Substitutions in a nanobody directed against a DUF3775 domain-containing protein

The target is a DUF3775 domain-containing protein with the sequence: MLAISSDKIAEVIILARELDRAENELDGFVNQLTGEEQIALVAVFWIGRGSFDASELAEAQQTAAREATTPTASYLKGSPHLADHLESGMEALGLNPTDAEEDLL

The starting nanobody, numbered sequentially along its chain, is: EVQLQESGGGLVQAGGSLRLSCAASGSIFSINSMGWYRQAPGKQREVVAVITSDGRTRYVDSVKGRFTISRDNAKNTVYLQMNSLKPEDTAVYYCNVMTNSLKEEDEWGKGTLVTVSS

Here is the predicted structure of the unmutated complex.
């Protein structure tokens, strides 16, 4: 059960691909997400990274919630390949990142 | 704090093999996924292979069937066996701890240079 919408994940993907110029926008967008949305966002990233299977979504979210002592935006900005991993995580969960990104552009 | 030391790089002929090692110091190696990355001249660093703490693996398509990632949690070491090397595999190879902790930054070692000549 994923608390964050595909549109919001896609917004992060778009901002992450422009990070050199959109860092403040990424910070603001992620910081305005609810705690549950931030946890879900990190879990999608971890699934796309290969650290958890898609079937382990609940465990990934529980791990993210347990370890949430650093701002999520700061963690994600320092993570390599953020945009690609978010897309891969969405695909693994049965979401369509291309459609969500096109709706925003 | 985790410190990483890559080794095993060198000059090799196309079709040859190399085995890279990455020794990690610190306490978080065995509970985290480990990744190998590479950066060719003029290109961005890319993920090559990932191994989870329980041994599951993922590879970028260009190395599937040629590279094998493995880990020895008792020695805090991850390996990359590279077979059938091609000139396009020439890069500096880095390992990294893929932390789940929101407190820690990713730390990079110096890397190890792999040069594949034709």
């Amino acid at each position: 059960m994923l608390a964050i919408s595909s549109d919001k994940i896609a917004e992060v993907i778009i901002l992450a691909r422009e990070l050199d110029r959109a860092e403040n926008e990424l910070d603001g967008f992620v910081n305005q997400l609810t705690g549950e949305e931030q946890i879900a966002l990190v879990a999608v990233f971890w699934i796309g990274r290969g650290s958890f299977d898609a079937s382990e979504l609940a465990e990934a979210q529980q791990t993210a919630a347990r370890e949430a002592t650093t701002p999520t935006a700061s963690y994600l900005k320092g993570s390599p390949h953020l945009a690609d991993h978010l897309e891969s995580g969405m695909e693994a969960l049965g979401l369509n990142p291309t459609d969500a990104e096109e709706d925003l552009l | 704090e985790v410190q990483l030391q890559e080794s095993g790089g060198g000059l090799v002929q196309a079709g040859g093999s190399l085995r890279l090692s990455c020794a990690a110091s610190g306490s978080i190696f065995s509970i985290n996924s480990m990744g190998w990355y590479r950066q060719a001249p003029g290109k961005q660093r890319e993920v090559v292979a990932v191994i989870t703490s329980d041994g599951r693996t993922r590879y970028v398509d260009s190395v599937k069937g040629r590279f094998t990632i493995s880990r020895d949690n008792a020695k805090n070491t991850v390996y990359l066996q590279m077979n059938s090397l091609k000139p396009e595999d020439t890069a500096v190879y880095y390992c990294n701890v893929m932390t789940n902790s929101l407190k820690e930054e990713d730390e990079w070692g110096k890397g190890t240079l792999v040069t594949v000549s034709s």

Every structure and binding outcome described here is computed, and none is measured.

In the first round, p.Arg58His in CDR2 with p.Thr99Ile in CDR3 gives a nanobody predicted to bind more loosely than the starting design. Neither molecule is placed reliably on the target, so contacts cannot explain the difference. The starting design remains the parent, the best design so far, from which each variant is made.

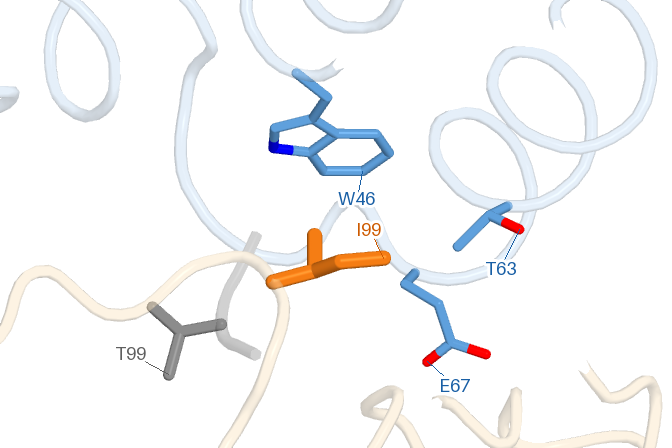
The p.Thr99Ile site near target Trp46, Thr63 and Glu67, with the parent overlaid on the variant's pose (old side chain gray, new orange, target residues blue). The close-ups each come from a single predicted structure, whose polar contacts are dashed; the description keeps to bonds found in a majority of the models.

Predicted engagement of the target by the variant carrying p.Ser33Asp and p.Leu102Tyr wanes. It adds a negative charge to CDR1 and a phenolic ring to CDR3, but still lacks a dependable binding mode and is set aside.

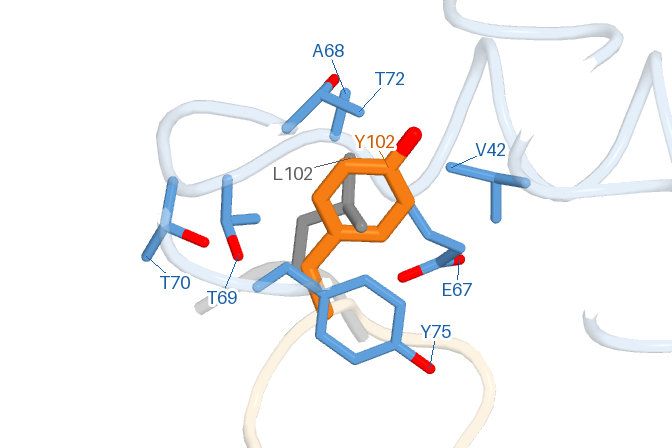
The p.Leu102Tyr site among target Val42, Glu67, Ala68 and Tyr75.

Modelling suggests that p.Arg56Leu, p.Arg58Ile, p.Asn100Tyr and p.Leu102Ile together loosen binding. Trading two CDR2 charges for aliphatic side chains while placing a ring in CDR3 leaves the complex uncertain, and the parent stands.

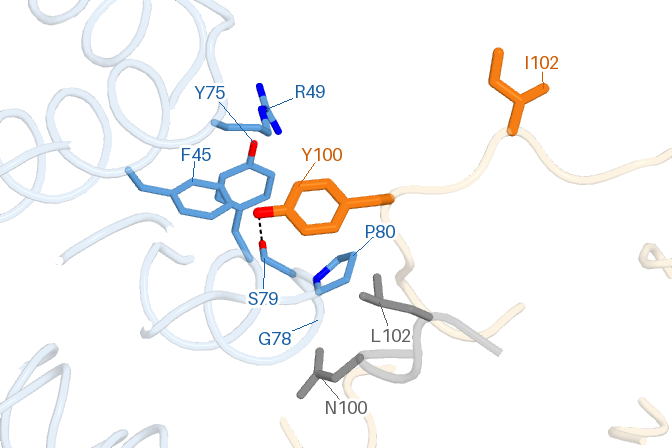
The p.Asn100Tyr and p.Leu102Ile sites near target Phe45, Arg49 and Tyr75, with the parent overlaid on the variant's pose.

Binding after p.Ser101Trp and p.Leu102Asn is computed to be weaker. The pair shifts hydrophobic bulk one position earlier in CDR3, without yielding an interface that can be interpreted. Neither substitution is kept.

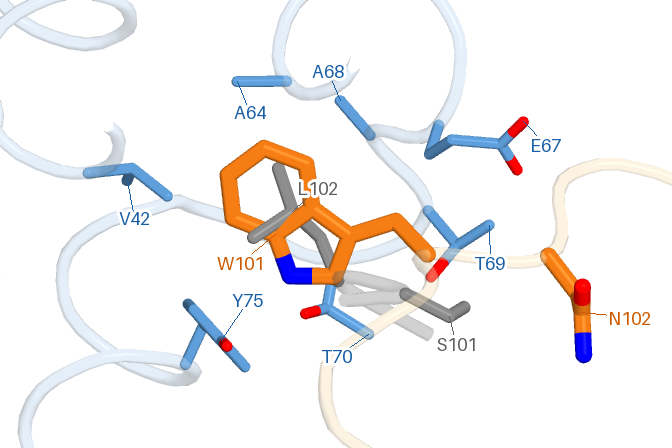
The p.Ser101Trp and p.Leu102Asn sites beside target Val42, Glu67 and Tyr75.

Applied together, p.Asp54Lys, p.Thr99Pro, p.Asn100Leu and p.Leu102Phe are predicted to be highly beneficial for binding. A well-defined complex now emerges. In CDR2, Lys54 forms a salt bridge with target Glu59, which the former aspartate would be expected to repel. In CDR3, the Pro99 backbone hydrogen-bonds to target Arg49, and Leu100 rests against target Trp46 and Phe52. Phe102 settles among target Val42, Trp46, Glu67, Ala68, Thr72 and Tyr75, most of them helical residues.

Proline may stiffen the loop so that leucine and phenylalanine can cover this largely nonpolar surface, although the individual contributions cannot be separated. All four substitutions pass into the new parent.

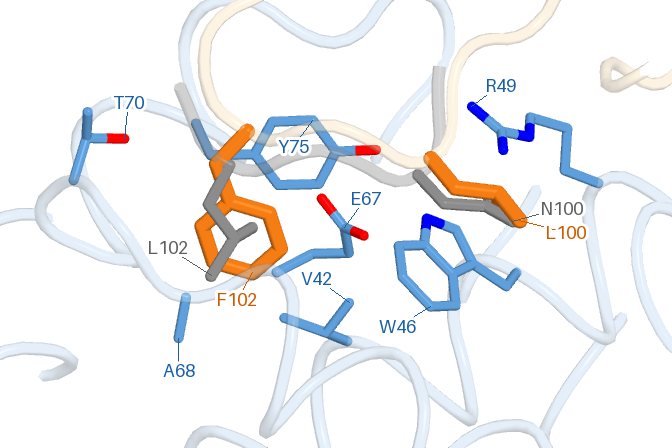
The p.Leu102Phe and p.Asn100Leu sites with target Val42, Trp46, Arg49 and Tyr75.

After p.Met98Gln and p.Pro99Arg, the binder is expected to show a large loss in affinity. In the parent, both CDR3 residues meet target Arg49, Met98 through packing and Pro99 through its backbone. The variant has no reliable placement, perhaps because it frees the loop and brings a positive charge close to that arginine. It is discarded.

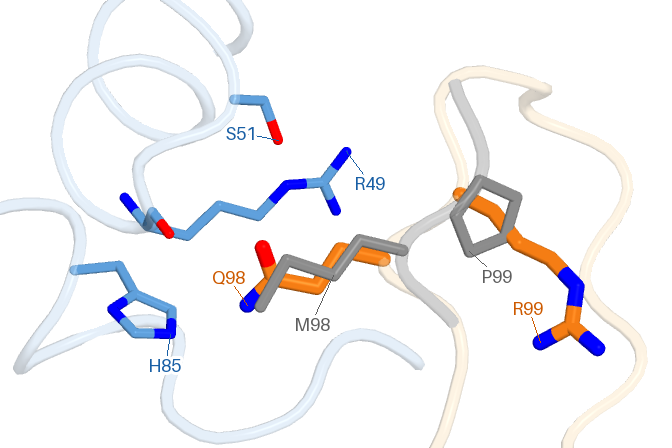
The p.Met98Gln and p.Pro99Arg sites near target Arg49, Ser51 and His85.

With p.Pro99Gln and p.Phe102His, the nanobody is predicted to bind far more loosely than the parent, which is retained. The backbone bond to target Arg49 and the ring contacts around target Trp46 give way to an uncertain complex. Glutamine lacks the rigidity of proline, and histidine may be too small and polar to replace phenylalanine.

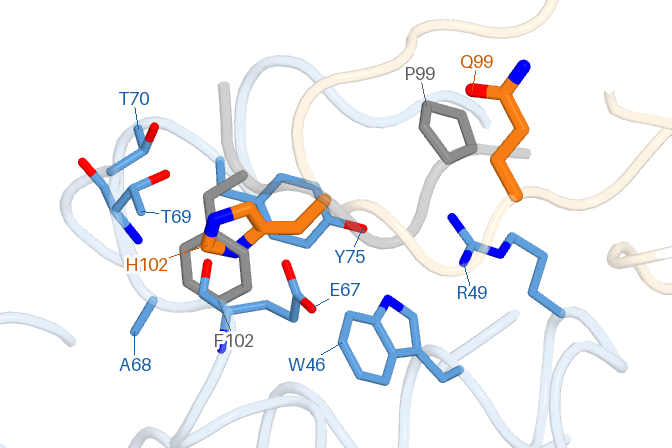
The p.Phe102His and p.Pro99Gln sites with target Trp46, Arg49 and Tyr75.

Modelled engagement by the variant with p.Leu100Asn and p.Phe102Trp falls sharply. Both altered residues lie against target Trp46 in the parent, whereas the variant cannot be positioned with confidence. Asparagine probably covers that aromatic surface poorly, and the new indole may be too large for its site. The parent is unchanged.

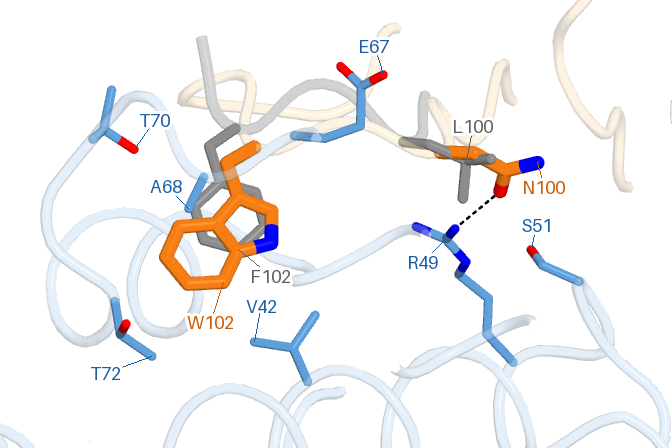
The p.Phe102Trp and p.Leu100Asn sites near target Val42, Arg49 and Glu67.

The modelled complex suggests that p.Thr52Ser with p.Lys103Ser tightens binding. In CDR2, Thr52 leans on target Ser51, while the smaller serine only grazes target Gly50 and Ser51. Binder Ser33 now packs against and hydrogen-bonds to target Ser51, and binder Arg58 exchanges a hydrogen bond to the target backbone at Phe52 for one at Gly48. In CDR3, residue 103 skims target Thr69 and Thr70 both before and after. Removing a methyl group may let the binder settle against the target loop, but neither substitution is tested alone. Both are carried forward.

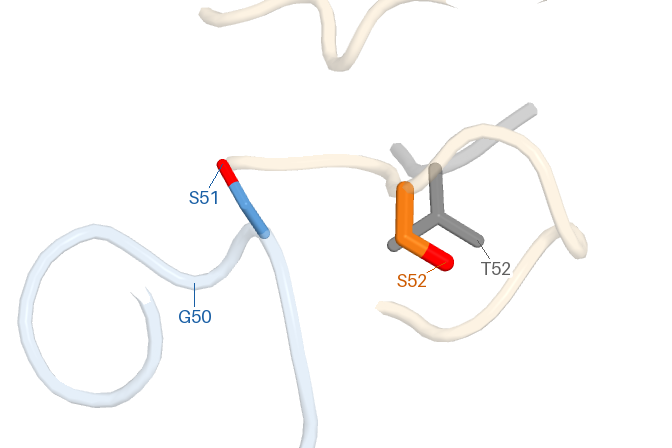
The p.Thr52Ser site beside target Gly50 and Ser51.

Binding after p.Ser52Met and p.Phe102Tyr is predicted to be weaker. Met52 makes fuller contact than serine, reaching target Gly50, Phe52 and Asp53. Tyr102, however, loses the parent's packing against target Thr70 and Thr72 and its backbone hydrogen bond to Thr70, possibly because the hydroxyl displaces the ring. Binder Arg56 moves its salt bridge from target Glu56 to Asp53, and binder Asp106 gains one with target Arg49. The pair is not adopted.

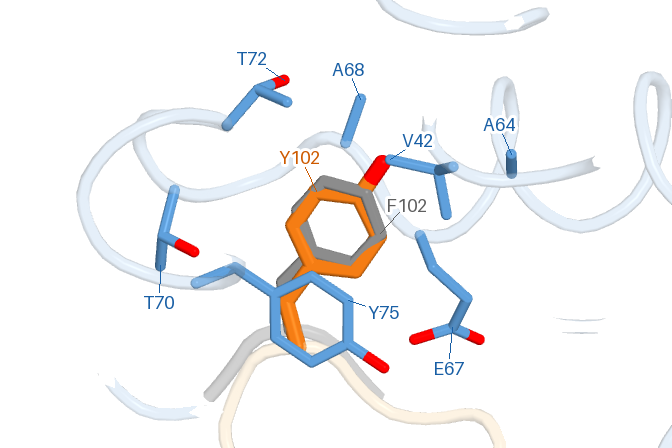
The p.Phe102Tyr site among target Val42, Thr70, Thr72 and Tyr75.

Applied to the parent, p.Ser33Gly, p.Leu100Tyr, p.Phe102Leu and p.Asp106Gly are predicted to be severely detrimental. The glycines remove side chains that touch target Ser51 and Pro80, and the other substitutions reshape both residues on target Trp46. No dependable complex remains to show which matters most, and none is kept.

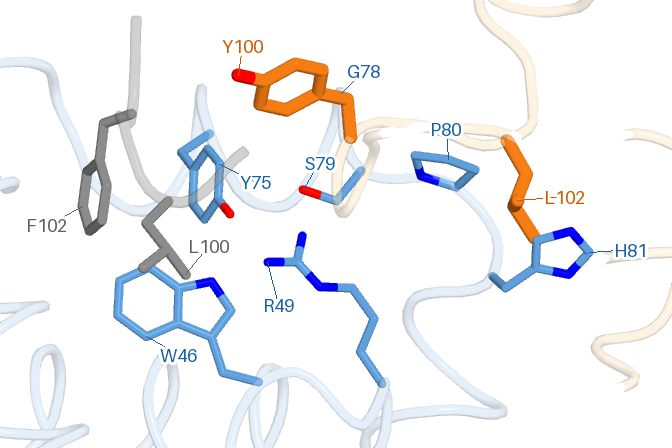
The p.Phe102Leu and p.Leu100Tyr sites near target Trp46, Arg49 and Tyr75, with the variant overlaid on the parent's pose.

After p.Lys54His and p.Arg58Gly, the binder shows a large loss in computed affinity. In the parent, Lys54 pairs with target Glu56 and Glu59, and Arg58 hydrogen-bonds to the target backbone at Ile47 and Gly48. Neither replacement holds a consistent contact, and framework Arg45 loses its hydrogen bond to target His81. A mostly neutral histidine is plausibly a poor partner for the glutamates, while glycine offers no side chain. The parent stays.

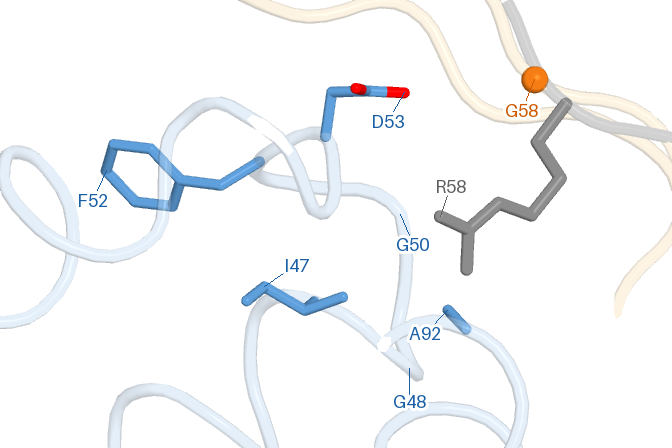
The p.Arg58Gly site near target Ile47, Gly48 and Gly50.

With p.Val50Leu and p.Ser52Asp in CDR2, the nanobody is predicted to bind more loosely. Packing by residue 50 shifts from target Gly50 to Arg49, while Asp52 stays as peripheral as serine. Binder Asp106 gains a salt bridge with target Arg49, but Lys54 loses its bridge to target Glu59 and Arg56 its packing against target Glu56. A carboxylate may be unwelcome so near this acidic stretch. Both substitutions are dropped.

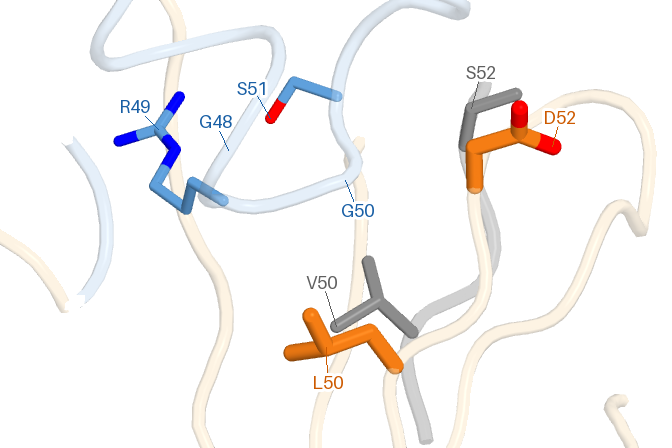
The p.Val50Leu and p.Ser52Asp sites along target Gly48, Arg49, Gly50 and Ser51.

Predicted engagement by the variant combining p.Val50Ser, p.Ser52Asp, p.Phe102Gly and p.Ser103Lys wanes drastically. It gives up the valine that meets target Gly50 and the whole ring lodged among target Val42, Trp46 and Tyr75, and its placement becomes uncertain. Lost nonpolar contact is a likely contributor, since binder residues 52 and 103 touch the target only lightly in the parent, which is retained.

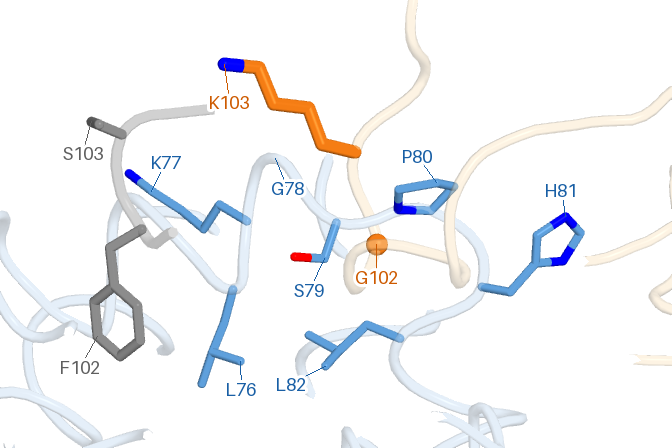
The p.Phe102Gly and p.Ser103Lys sites near target Lys77, Pro80 and His81, with the variant overlaid on the parent's pose.

The modelled complex suggests that p.Ser33Ala with p.Arg58Ile tightens binding. Ala33 forgoes the hydrogen bond to target Ser51 but still rests against it. Ile58 replaces the arginine's bonds to the target backbone with packing on target Gly50, whose lack of a side chain may let an aliphatic group approach closely. Salt bridges also form from binder Arg56 to target Asp53 and from binder Asp106 to target Arg49, although both appear in the unsuccessful Met52 variant too and so do not ensure a gain. This design becomes the parent.

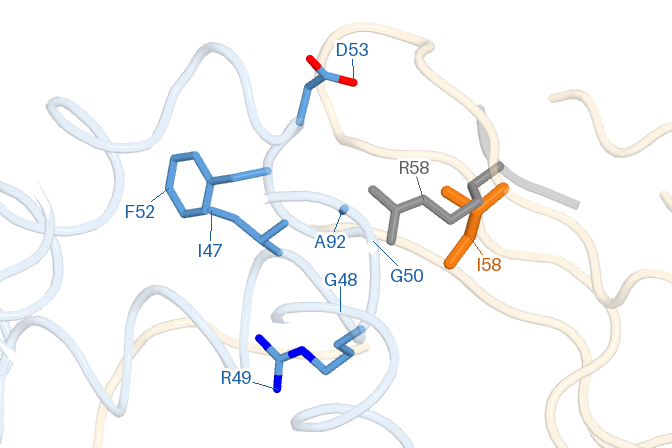
The p.Arg58Ile site beside target Ile47, Gly48 and Gly50.

Binding after p.Met98Tyr, p.Leu100Val, p.Ser101Asp and p.Phe102Ile is computed to be much weaker. The parent's CDR3 contacts, from target Arg49 to Tyr75, are no longer reliably defined. Smaller, beta-branched residues may cover target Trp46 less well, and aspartate replaces a serine that brushes target Glu67, risking repulsion. The variant is rejected.

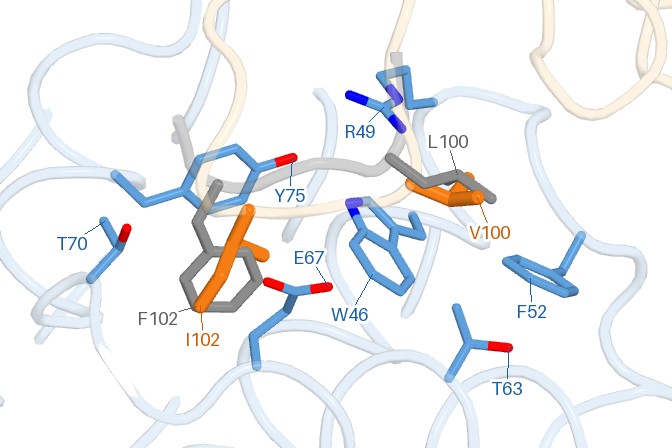
The p.Phe102Ile and p.Leu100Val sites with target Trp46, Phe52, Thr63 and Tyr75.

Introduced together, p.Lys54Arg, p.Leu100Arg, p.Ser101Gly and p.Phe102Trp are predicted to be strongly detrimental. Residue 54 keeps its charge, but another arginine replaces the leucine lying on target Trp46, Phe52 and Thr63, and tryptophan again enlarges residue 102. A mismatch with this nonpolar patch is plausible, though the complex is too uncertain to confirm it. The parent stands.

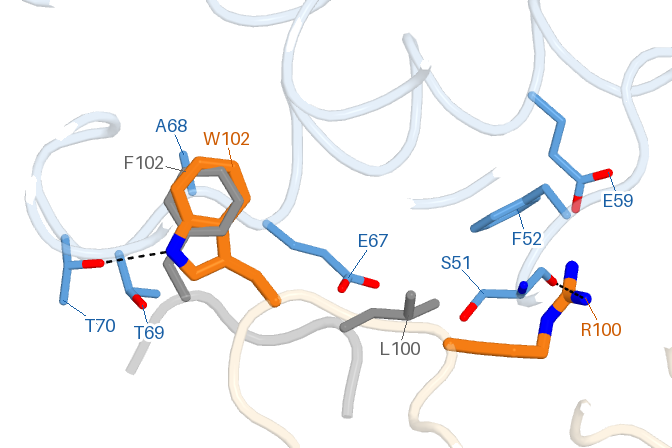
The p.Phe102Trp and p.Leu100Arg sites near target Phe52, Glu59 and Glu67.

After p.Ala33Asn and p.Ser52Glu, the binder is expected to show a steep loss in affinity. Two small residues bordering target Ser51 become larger, one of them acidic, and no clear binding mode survives. Crowding of the target loop and repulsion from its nearby carboxylates are both possible causes. Neither substitution is retained.

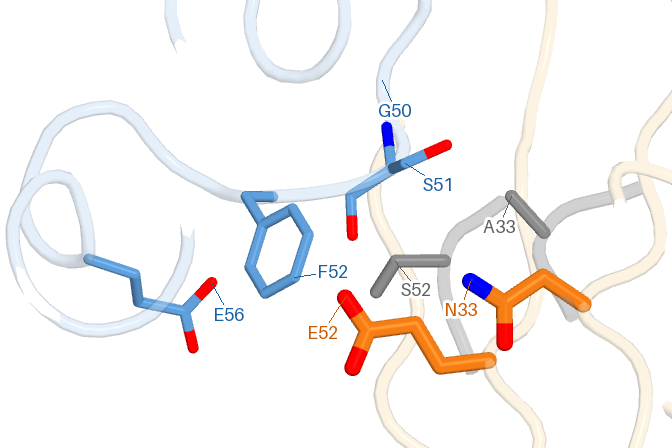
The p.Ser52Glu and p.Ala33Asn sites beside target Gly50, Ser51 and Glu56.

With p.Arg56Gly, p.Ile58Val, p.Leu100Thr and p.Ser103Tyr, the nanobody is predicted to bind far more loosely. In the parent, Arg56 forms salt bridges with target Asp53 and Glu56 and a hydrogen bond with target Ser55. Removing that side chain while shortening those on target Gly50 and Trp46 probably undermines both CDR2 and CDR3, although the variant's own contacts cannot be assigned. It is set aside.

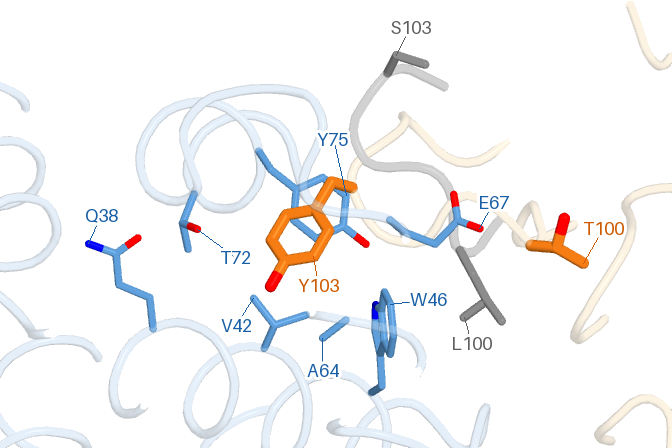
The p.Leu100Thr and p.Ser103Tyr sites near target Val42, Trp46 and Tyr75, with the variant overlaid on the parent's pose.

The best design overall therefore carries p.Ser33Ala, p.Thr52Ser, p.Asp54Lys, p.Arg58Ile, p.Thr99Pro, p.Asn100Leu, p.Leu102Phe and p.Lys103Ser. Its interface is confidently modelled, and it is predicted to bind far better than the starting nanobody.

Its sequence is: EVQLQESGGGLVQAGGSLRLSCAASGSIFSINAMGWYRQAPGKQREVVAVISSKGRTIYVDSVKGRFTISRDNAKNTVYLQMNSLKPEDTAVYYCNVMPLSFSEEDEWGKGTLVTVSS

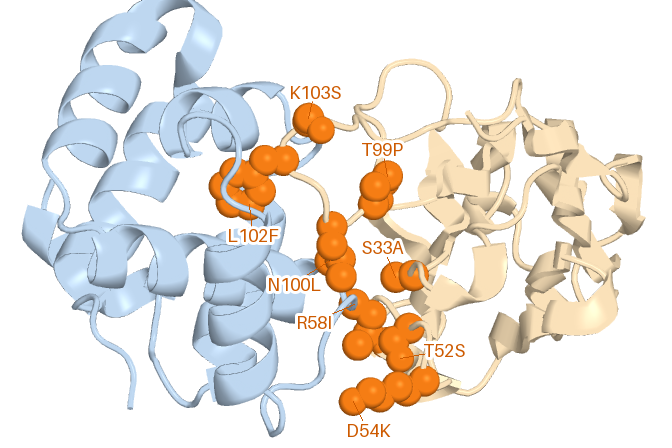
The whole final complex, with the target pale blue, the binder pale orange and side chains that differ from the start as orange spheres.

The predictions favor a binder whose CDR3 covers the nonpolar surface around target Trp46 with leucine at 100 and phenylalanine at 102, while Met98, Pro99 and Asp106 engage target Arg49. In CDR2, they favor positive side chains at 54 and 56 opposite target Asp53, Glu56 and Glu59, and aliphatic Val50 and Ile58 against target Gly50. Small residues suit binder positions 33 and 52, beside target Ser51. Framework Tyr37, Arg45, Val47 and Trp108 complete the modelled interface at target Pro80, His81 and His85, but are never varied.

The predictions disfavor variants with acidic or bulky residues at binder position 52, polar residues at 100, or any tested replacement of Pro99 or Phe102, as well as those that give up the positive charge at 54 or 56. Because every round combines substitutions, each of these preferences is an inference from groups of changes.